# A minibinder against a Bifidobacterium PIN domain protein

The target is a PIN domain-containing protein from Bifidobacterium, and the sequence used may represent just one domain of it.

Target sequence: MFKLFLDTNVLLDAVGLQREGHASARRLLLVDPRKATLGISAGSLKDFYFIAGRAKAGIGQCGGLDDAERRRWIGVFMDLASVLPDDEHTASAALESNEPDYEDGTKRAAAEIWEADWIITRDSSRHAFERSMIPTTTAARIIQRL

The site combines helical and loop surfaces. The target's helices present hydrophobic side chains, including Leu30, Trp73, Val76 and Leu80, beside the charged Arg26, Glu69 and Arg72. Its loops contribute the stretches around Leu17, Pro33, Lys56 and Gln61. The starting design was a helical minibinder of 91 residues.

Starting sequence: SILEQQLAVLEKIAEVYAKIAAVVKKLKELGGALLASEDVDPDDLDEEYDRSTPEQKATAIELIALEREGNKLFIELIKLVQQAYALAAAQ

The two are predicted to dock like this:
């Protein structure tokens, strides 16, 4: 059984029909809990709320989600996954981290404290989490291992 | 019985999946028509909307409604699939 840490982009991919990773993200959210446990940072839920409300996040069809829709999705994510702390420990770890982006540093810290087996993110030129001891992969790739 | 509950959940899953497929089909048909008729810059969405024809604006409203319906259906599917896993674990 794998512990899979979901980056914020996986949540957005699951919601945005036009996003490249949409189908794989949705399939990952349907995973049998006997095969994998999902983890999401509380910080990623905040990021989801703000990003999903913007027109750019709704790429392709239409603008962003309204307040009620975003809250509904956050409730669903909290039911599907362990919500991981975003607190003094993750902030301190991020400040001392070699992770270039501070917010990614806090999410990486949450994954490392939780002892995730994989960090699930999309392929990105940002190179996020590549310096973590936890390997990174995509939703499309991890589905093949489940 | 647990078996009866499992069969009922699987039947609802099939129904919801069919509804999602229908919504996706409509989204592709309407989105394809909108994309074919425009050169949209995502950074200028408000400005692009203001220049849209009444027909293009009506299409955008319908796309929003379909996206919302599809998302609601997927959330329902998640809940049904979780129920199916819980029933399977009880066996």
């Amino acid at each position: 059984m794998f512990k899979l840490f979901l980056d914020t982009n996986v949540l957005l991919d699951a919601v945005g029909l036009q996003r490249e990773g949409h189908a794989s993200a949705r399939r990952l959210l349907l995973v049998d809990p006997r095969k994998a446990t999902l983890g999401i940072s509380a910080g990623s839920l905040k990021d989801f709320y703000f990003i999903a409300g913007r027109a750019k996040a709704g790429i392709g069809q239409c603008g962003g989600l309204d307040d009620a829709e975003r809250r509904r999705w956050i409730g669903v994510f909290m039911d599907l996954a362990s919500v991981l702390p975003d607190d003094e420990h993750t902030a301190s770890a991020a400040l001392e981290s070699n992770e270039p982006d501070y917010e990614d540093g806090t999410k990486r810290a949450a994954a490392e404290i939780w002892e995730a087996d994989w960090i699930i993110t999309r392929d990105s030129s940002r190179h996020a989490f590549e310096r973590s001891m936890i390997p990174t992969t995509t939703a499309a790739r991890i589905i093949q291992r489940l | 019985s647990i078996l009866e509950q499992q069969l009922a959940v699987l039947e609802k899953i099939a129904e919801v999946y069919a509804k999602i497929a229908a919504v996706v089909k409509k989204l592709k048909e309407l989105g394809g028509a909108l994309l074919a008729s425009e050169d949209v810059d995502p950074d200028d969405l408000d400005e692009e909307y203001d220049r849209s024809t009444p027909e293009q604006k009506a299409t955008a409203i319908e796309l929003i409604a379909l996206e919302r319906e599809g998302n609601k259906l997927f959330i329902e599917l998640i809940k049904l699939v979780q129920q199916a896993y819980a029933l399977a674990a009880a066996q």

Every structure here, and every gain, loss or lack of change, was computed rather than measured. Each candidate was made from the best design so far, called the reference, and compared with it. Mutated residues always belong to the binder, and the residues they contact belong to the target.

## Helix 4 and the face around target Trp73

The first candidate changed Asn71 to Ile and Ala88 to Ile. Asn71 had hydrogen-bonded to target Arg26 and rested against Trp73, while Ala88 only grazed Arg34. This candidate was predicted to bind far worse, and the starting design remained the reference. Ile71 still met Trp73 but had no polar group to offer Arg26, and binder Phe74 lost its contact with target Leu30. Since Ile88 stayed as peripheral as the alanine, the missing hydrogen bond was the likelier cause.

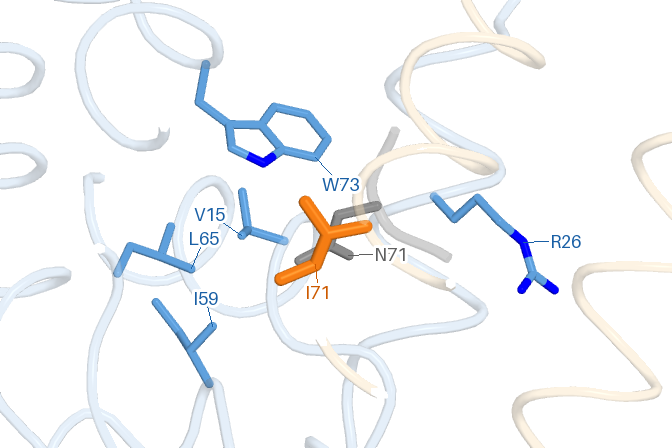
Asn71 to Ile near target Arg26 and Trp73, with the old side chain in gray, the new one in orange and target residues in blue. Dashes in these pictures mark polar contacts in a single prediction; the description keeps to bonds found in a majority of the models.

Next came Tyr17 to Arg and Ala60 to Val. Tyr17 had no consistent partner, and Ala60 just reached target Cys62. Computed binding went up, and this candidate became the reference. Val60 sat firmly against Cys62, while Arg17 made only a glancing contact with Leu30. The larger valine may have filled a small gap, although neither mutation was tested alone.

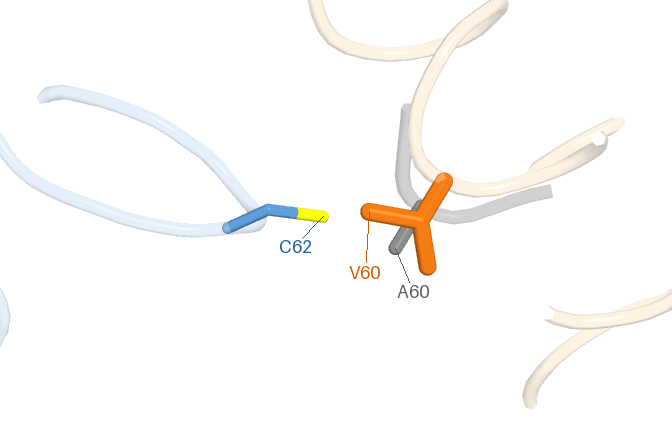
Ala60 to Val, shown with target Cys62.

Phe74 to Val was paired with Tyr85 to Ser. Phe74 had lain against target Arg26, Leu30 and Trp73. Tyr85 had covered Val31, Asp32 and Pro33 and hydrogen-bonded to the backbone of Leu30 and Asp32. The result was a much poorer predicted binder. Val74 no longer reached Leu30, Ser85 had no lasting contact, and the bond from binder Asn71 to target Arg26 disappeared. Replacing both rings with short side chains probably left too much surface uncovered.

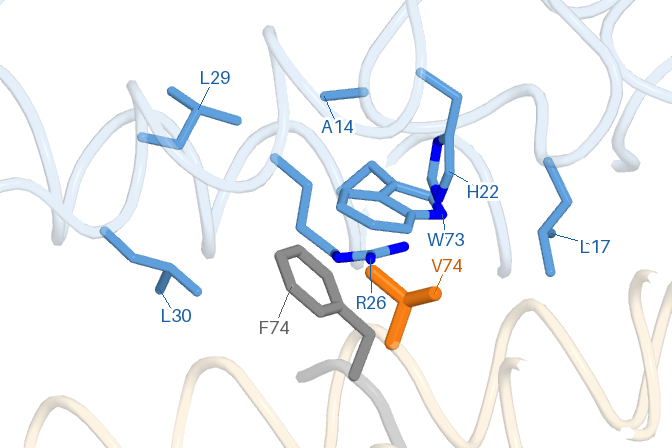
Phe74 to Val among target Arg26, Leu30 and Trp73.

Another candidate combined Arg68 to Tyr with Phe74 to Tyr. Arg68 had formed salt bridges with target Asp66 and Glu69, and Phe74 had its contacts with Arg26, Leu30 and Trp73. It underperformed badly in silico. Tyr68 found no partner. Tyr74 hydrogen-bonded to the backbone of Ala14 and met His22, but left Leu30, and binder Asn71 lost target Arg26 and Trp73. Either the lost charge pairing or a ring displaced by its added hydroxyl could have been responsible.

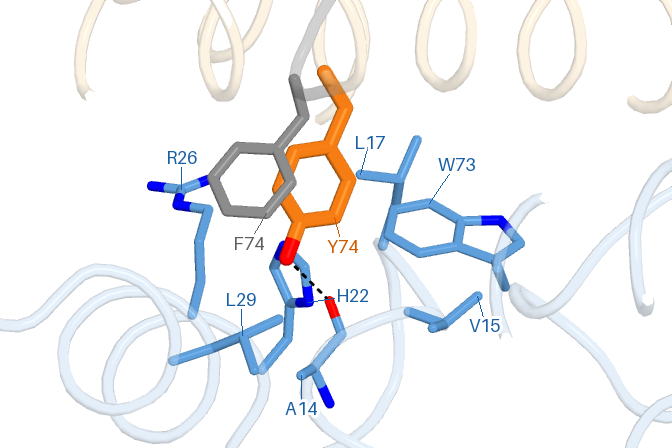
Phe74 to Tyr, with target Ala14, His22, Arg26 and Trp73.

Glu38 to Asp and Ala89 to Glu altered a loop residue with no regular target contact and a helix 4 residue that brushed target Arg34. Computed binding was essentially unchanged, so the reference was kept. Asp38 remained unengaged, and Glu89 formed no salt bridge with Arg34. Opposite charges in loose proximity apparently added little.

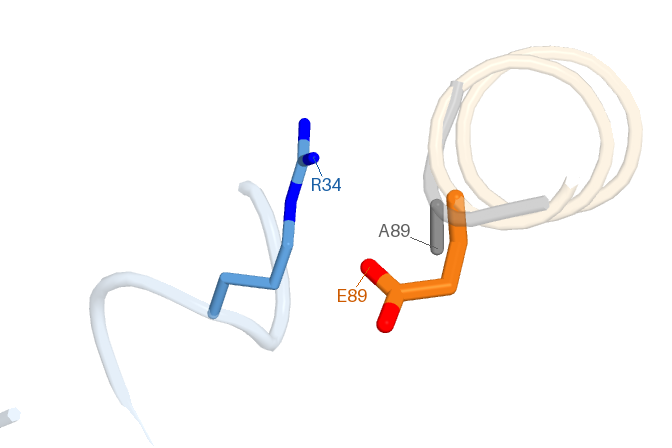
Ala89 to Glu beside target Arg34.

## The end of helix 4 and the loop around target Pro33

Leu27 to Ile came with Tyr85 to Val. Leu27 had leaned on target Leu17, and Tyr85 had spanned the backbone and side chains from Leu30 to Pro33. By the model, this candidate was far less likely to bind. Ile27 kept Leu17, but Val85 touched only Pro33 and Arg34, without hydrogen bonds. The binder shifted, and its Gln82 came away from target Leu80. Valine seemed too short, and too lacking in polar groups, to replace the tyrosine.

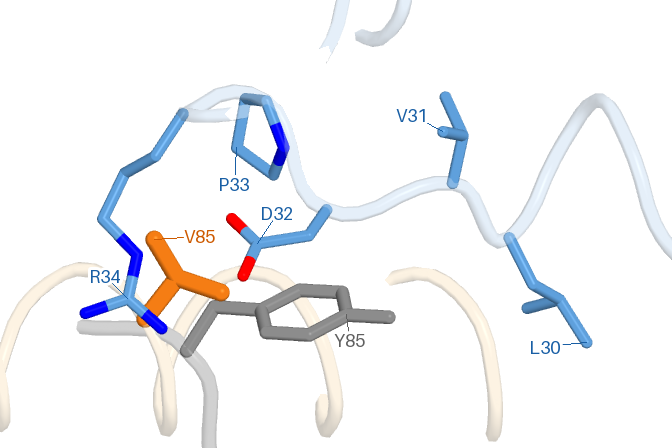
Tyr85 to Val against the target stretch from Leu30 to Arg34.

The following candidate carried Glu67 to Lys and Tyr85 to Lys. Glu67 had contacted target Gly60 and Gln61, hydrogen-bonding to the latter's backbone, and Tyr85 had lain along the Pro33 loop. Computed binding fell sharply. The binder could not be placed reliably, so no new contacts could be assigned. Losing the ring may have mattered, as may adding positive charge near an arginine-rich site.

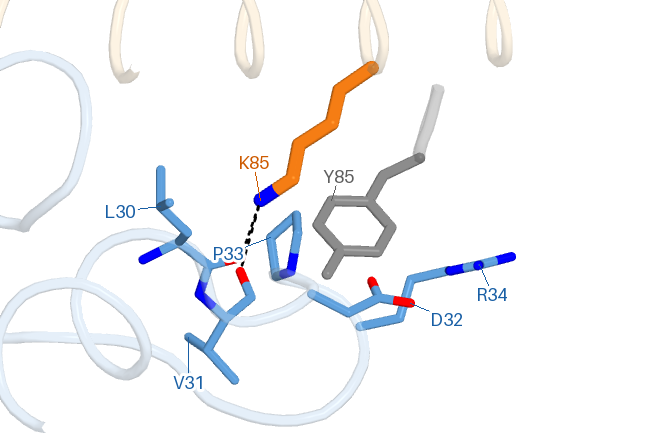
Tyr85 to Lys, with target Leu30, Asp32, Pro33 and Arg34.

Val24 to Thr and Ala88 to Leu replaced a residue with no stable partner and one at the fringe of target Arg34. This candidate performed about the same in silico and was not carried forward. Thr24 lightly touched Leu17, and Leu88 still only skimmed Arg34. The tolerance for a larger side chain at 88 supported the idea that the earlier loss came from Asn71.

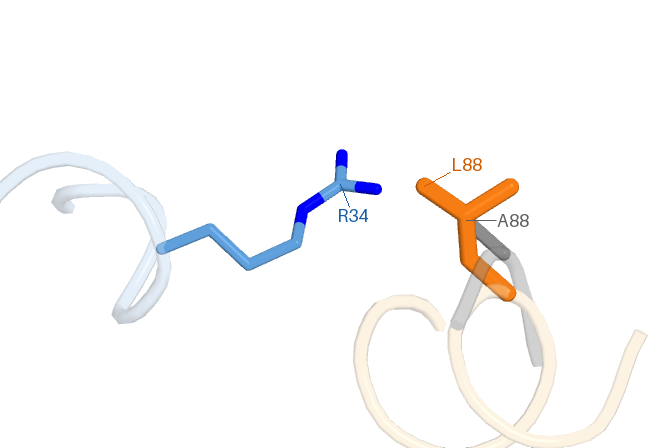
Ala88 to Leu next to target Arg34.

Gln82 to Tyr was then tried with Tyr85 to Met. Gln82 had rested on target Leu80, one helical turn from where Tyr85 held the Pro33 loop. The pair was predicted to bind much worse, and no trustworthy arrangement of the complex emerged. Methionine has neither a flat ring nor a hydroxyl, and a tyrosine at 82 evidently did not compensate, though it may also have done harm itself.

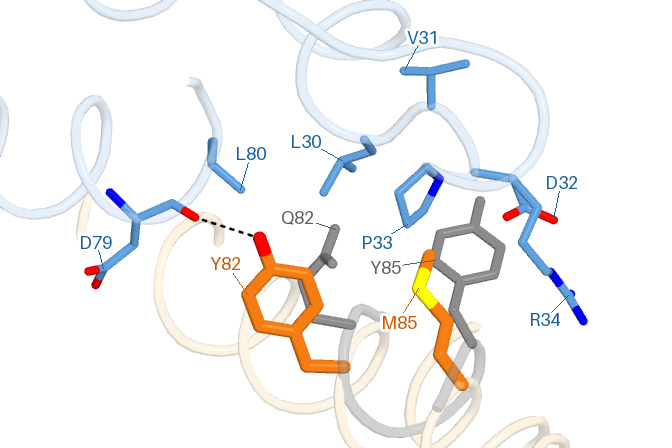
Tyr85 to Met and Gln82 to Tyr, with target Leu30, Asp32, Pro33 and Leu80.

Glu67 to Gln and Tyr85 to Trp revisited the contacts with target Gly60 and Gln61 and with the Pro33 loop. This was a poorer predicted binder, though by less than the earlier candidates altered at 85. The binder moved, and Gln67 hydrogen-bonded to the backbone of Gly60 instead of Gln61. Trp85 retained Asp32, Pro33 and the backbone bond to Leu30, but lost Val31 and the bond to Asp32. An aromatic hydrogen-bond donor thus appeared to be a partial substitute for tyrosine.

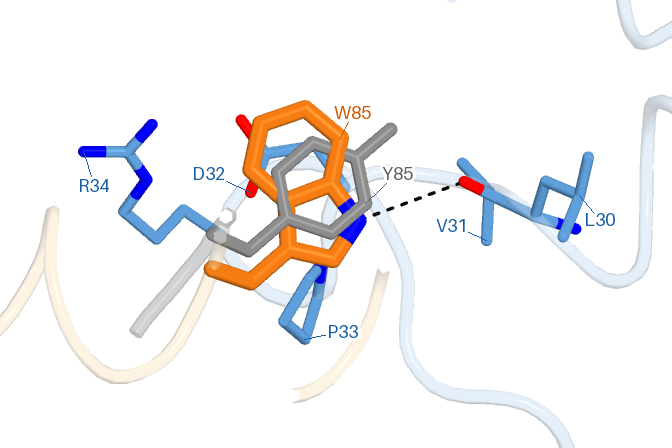
Tyr85 to Trp alongside target Leu30, Val31, Asp32 and Pro33.

Val60 to Phe accompanied a repeat of Tyr85 to Val. Val60 had been in contact with target Cys62, and Tyr85 with Leu30 through Pro33. Once more, computed binding dropped steeply. Phe60 left Cys62 and only grazed Ile59, Val85 kept just Pro33, and binder Gln82 again lost target Leu80. Similar damage alongside a different second mutation pointed to the loss of Tyr85 as the shared cause.

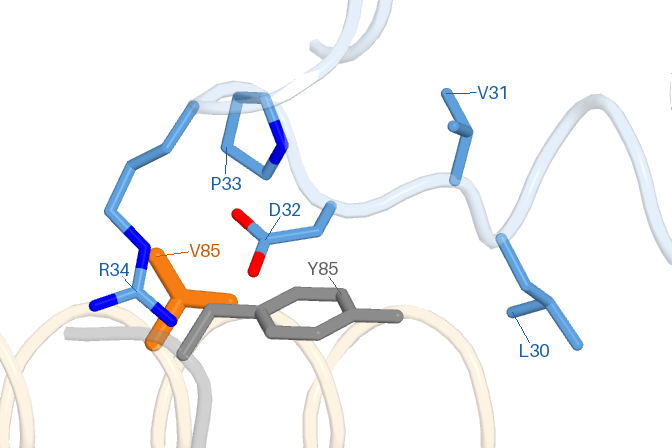
Tyr85 to Val, with target Val31, Asp32 and Pro33.

## The middle of helix 4, facing target Leu30 and Trp73

Leu77 to Tyr and Ile78 to Leu changed adjacent residues. Leu77 had scarcely reached target Leu30, whereas Ile78 lay against Leu30 and Leu80. The candidate outperformed the reference in silico and replaced it. Tyr77 made full contact with Leu30, and Leu78 kept both partners of the isoleucine. The binder also settled differently: its Glu38 now met target Arg19 and the backbone of Glu20, while its Val60 and Ile64 left Cys62. Better coverage of Leu30 was a plausible reason, but could not be separated from this rearrangement.

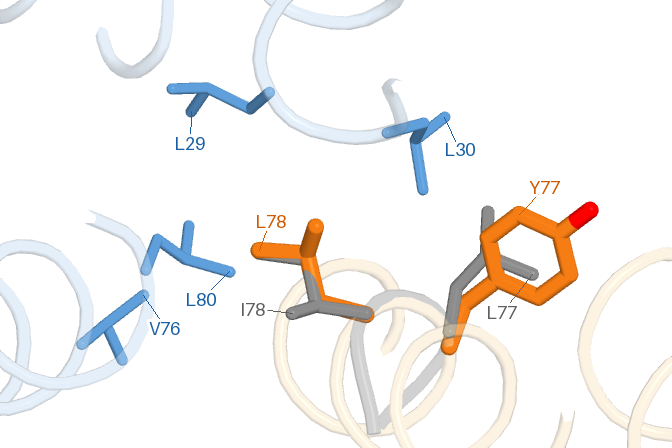
Ile78 to Leu and Leu77 to Tyr, with target Leu29, Leu30, Val76 and Leu80.

Asn71 to Trp was combined with Ile75 to Leu. Asn71 had bonded to target Arg26 beside Trp73, and Ile75 had nestled among Arg72, Trp73 and Val76. The model found this candidate much less likely to bind and gave it no dependable placement. Like isoleucine before it, tryptophan lacks the amide oxygen that can accept a hydrogen bond from arginine, and its bulk may have added crowding. The part played by Leu75 remained unknown.

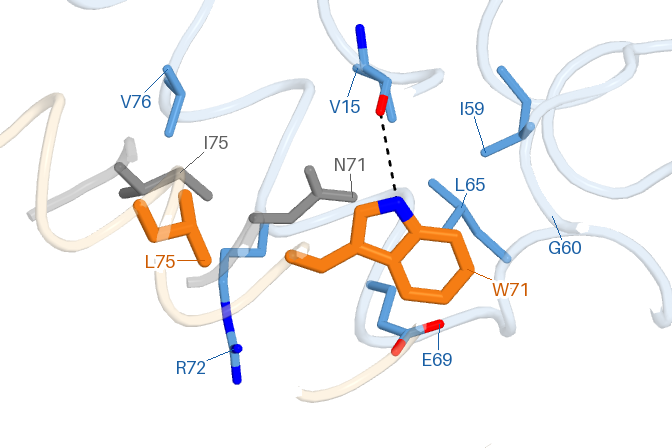
Asn71 to Trp and Ile75 to Leu, near target Glu69, Arg72 and Val76.

Asp50 to Leu and Leu78 to Arg replaced a salt-bridge partner of target Lys56 and a hydrophobic neighbour of Leu30 and Leu80. Predicted binding was far worse. Leu50 had no steady partner, and Arg78 kept Leu30 but traded Leu80 for a salt bridge with Asp79. Binder Glu38 also lost target Arg19 and Glu20. Both mutations probably mismatched their surroundings, putting a nonpolar group opposite a charge and a charge on a nonpolar patch.

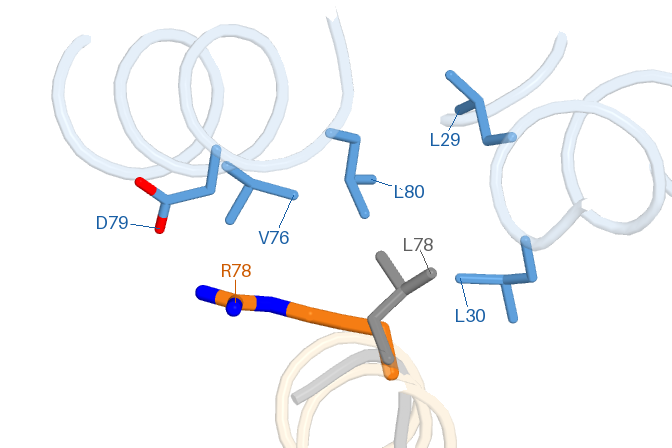
Leu78 to Arg, with target Leu30, Asp79 and Leu80.

## The binder's loop and the edge near target Gln61

Glu38 to Ile was paired with Lys72 to Gln. In this reference, Glu38 touched target Arg19, bonded to the backbone of Glu20 and formed a salt bridge with Arg122, but also sat near the negative Asp13. Lys72 was only at the margin of target Arg72. Computed binding held about level, and the reference stood. Ile38 met Gln18 instead, Gln72 stayed marginal, and binder Ser37 and Glu67 gained hydrogen bonds to target Gln61 and Gln18, respectively. These gains and the relief of repulsion may have offset the losses.

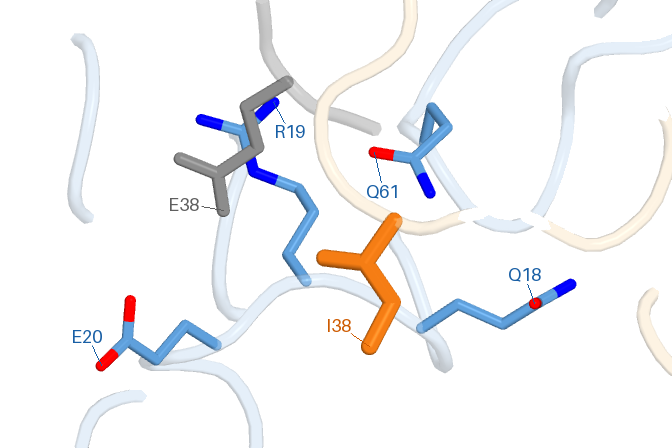
Glu38 to Ile near target Gln18, Arg19 and Glu20, with the old binder overlaid on the new pose.

Ala36 to Ile came with Ile64 to Ser. Ala36 had touched target Gln61 and hydrogen-bonded to it through its own backbone, and Ile64 had lain against Ile59. This candidate was a better predicted binder and became the reference. Ile36 only brushed Gln18, and Ser64 had no persistent contact, while binder Glu67 gained a hydrogen bond to target Gln18. With both mutated positions losing contacts, the interface did not readily explain the improvement.

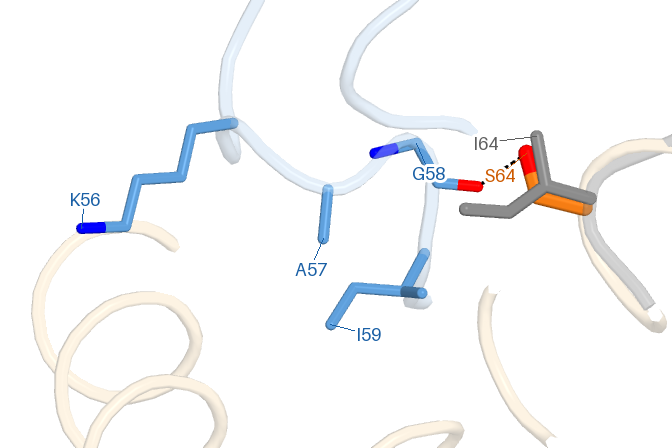
Ile64 to Ser, with target Lys56, Ala57, Gly58 and Ile59.

Glu38 to Ile returned, now with Leu45 to Met. Glu38 still engaged target Arg19, Glu20 and Arg122, close to the negative charges of Asp13 and Glu20, and Leu45 grazed Ala55. The candidate was predicted to bind about as well as the reference, which was retained. Ile38 had no regular partner, Met45 reached Gln61, and the backbone of binder Ile36 bonded to target Gln61. Again Glu38 seemed dispensable, perhaps because its attractions and repulsions roughly cancelled.

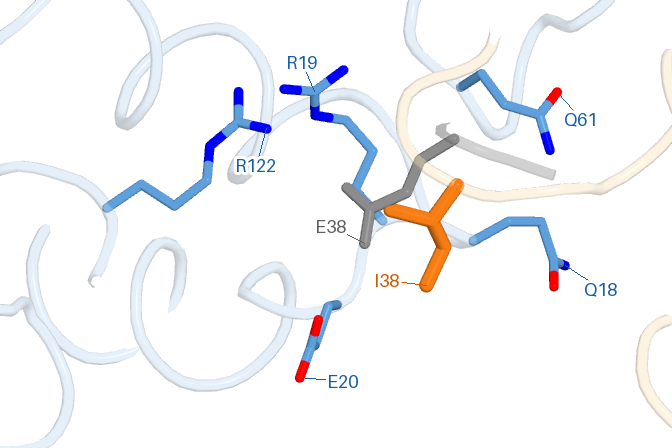
Glu38 to Ile, with target Arg19, Glu20, Gln61 and Arg122.

## What the target wants from a binder

The best design carried Tyr17 to Arg, Ala36 to Ile, Ala60 to Val, Ile64 to Ser, Leu77 to Tyr and Ile78 to Leu. It was predicted to bind far better than the start, with a confidently modelled interface.

Final sequence: SILEQQLAVLEKIAEVRAKIAAVVKKLKELGGALLISEDVDPDDLDEEYDRSTPEQKATVIELSALEREGNKLFIEYLKLVQQAYALAAAQ

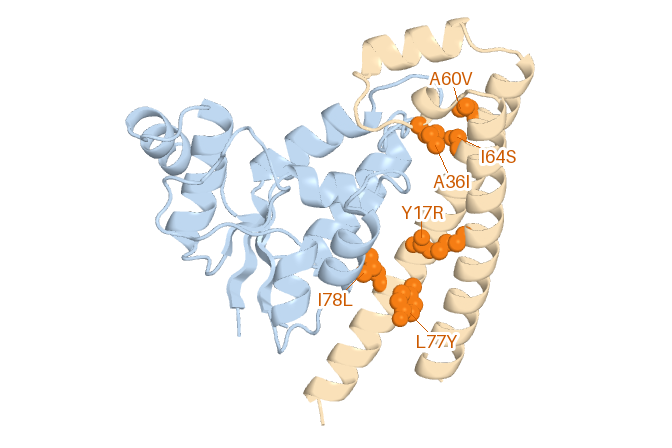
The final complex, with the target in pale blue, the binder in pale orange and side chains that differ from the start as orange spheres.

The predictions favored a long helix laying hydrophobic side chains across target Leu30, Trp73, Val76 and Leu80. Binder Phe74, Ile75, Tyr77, Leu78 and Val81 filled that role. The best-supported preference was tyrosine at 85, with its ring on the Pro33 loop and a hydrogen bond to the Leu30 backbone. A compact hydrogen-bond acceptor at 71, facing target Arg26, was also favored.

Around this core, the preferred design kept complementary charges: binder Arg68 with target Glu69, and binder Asp43 and Asp50 with target Arg54 and Lys56. Binder positions 24, 38, 45, 72, 88 and 89 tolerated the substitutions tried.

Because mutations came in pairs, individual preferences remain inferences. With that limit, the predictions argued against small or nonaromatic residues at 85, hydrophobic replacements at 71, shrinking Phe74 or adding a hydroxyl to it, a charge at 78, and removing the salt bridges at 50 and 68.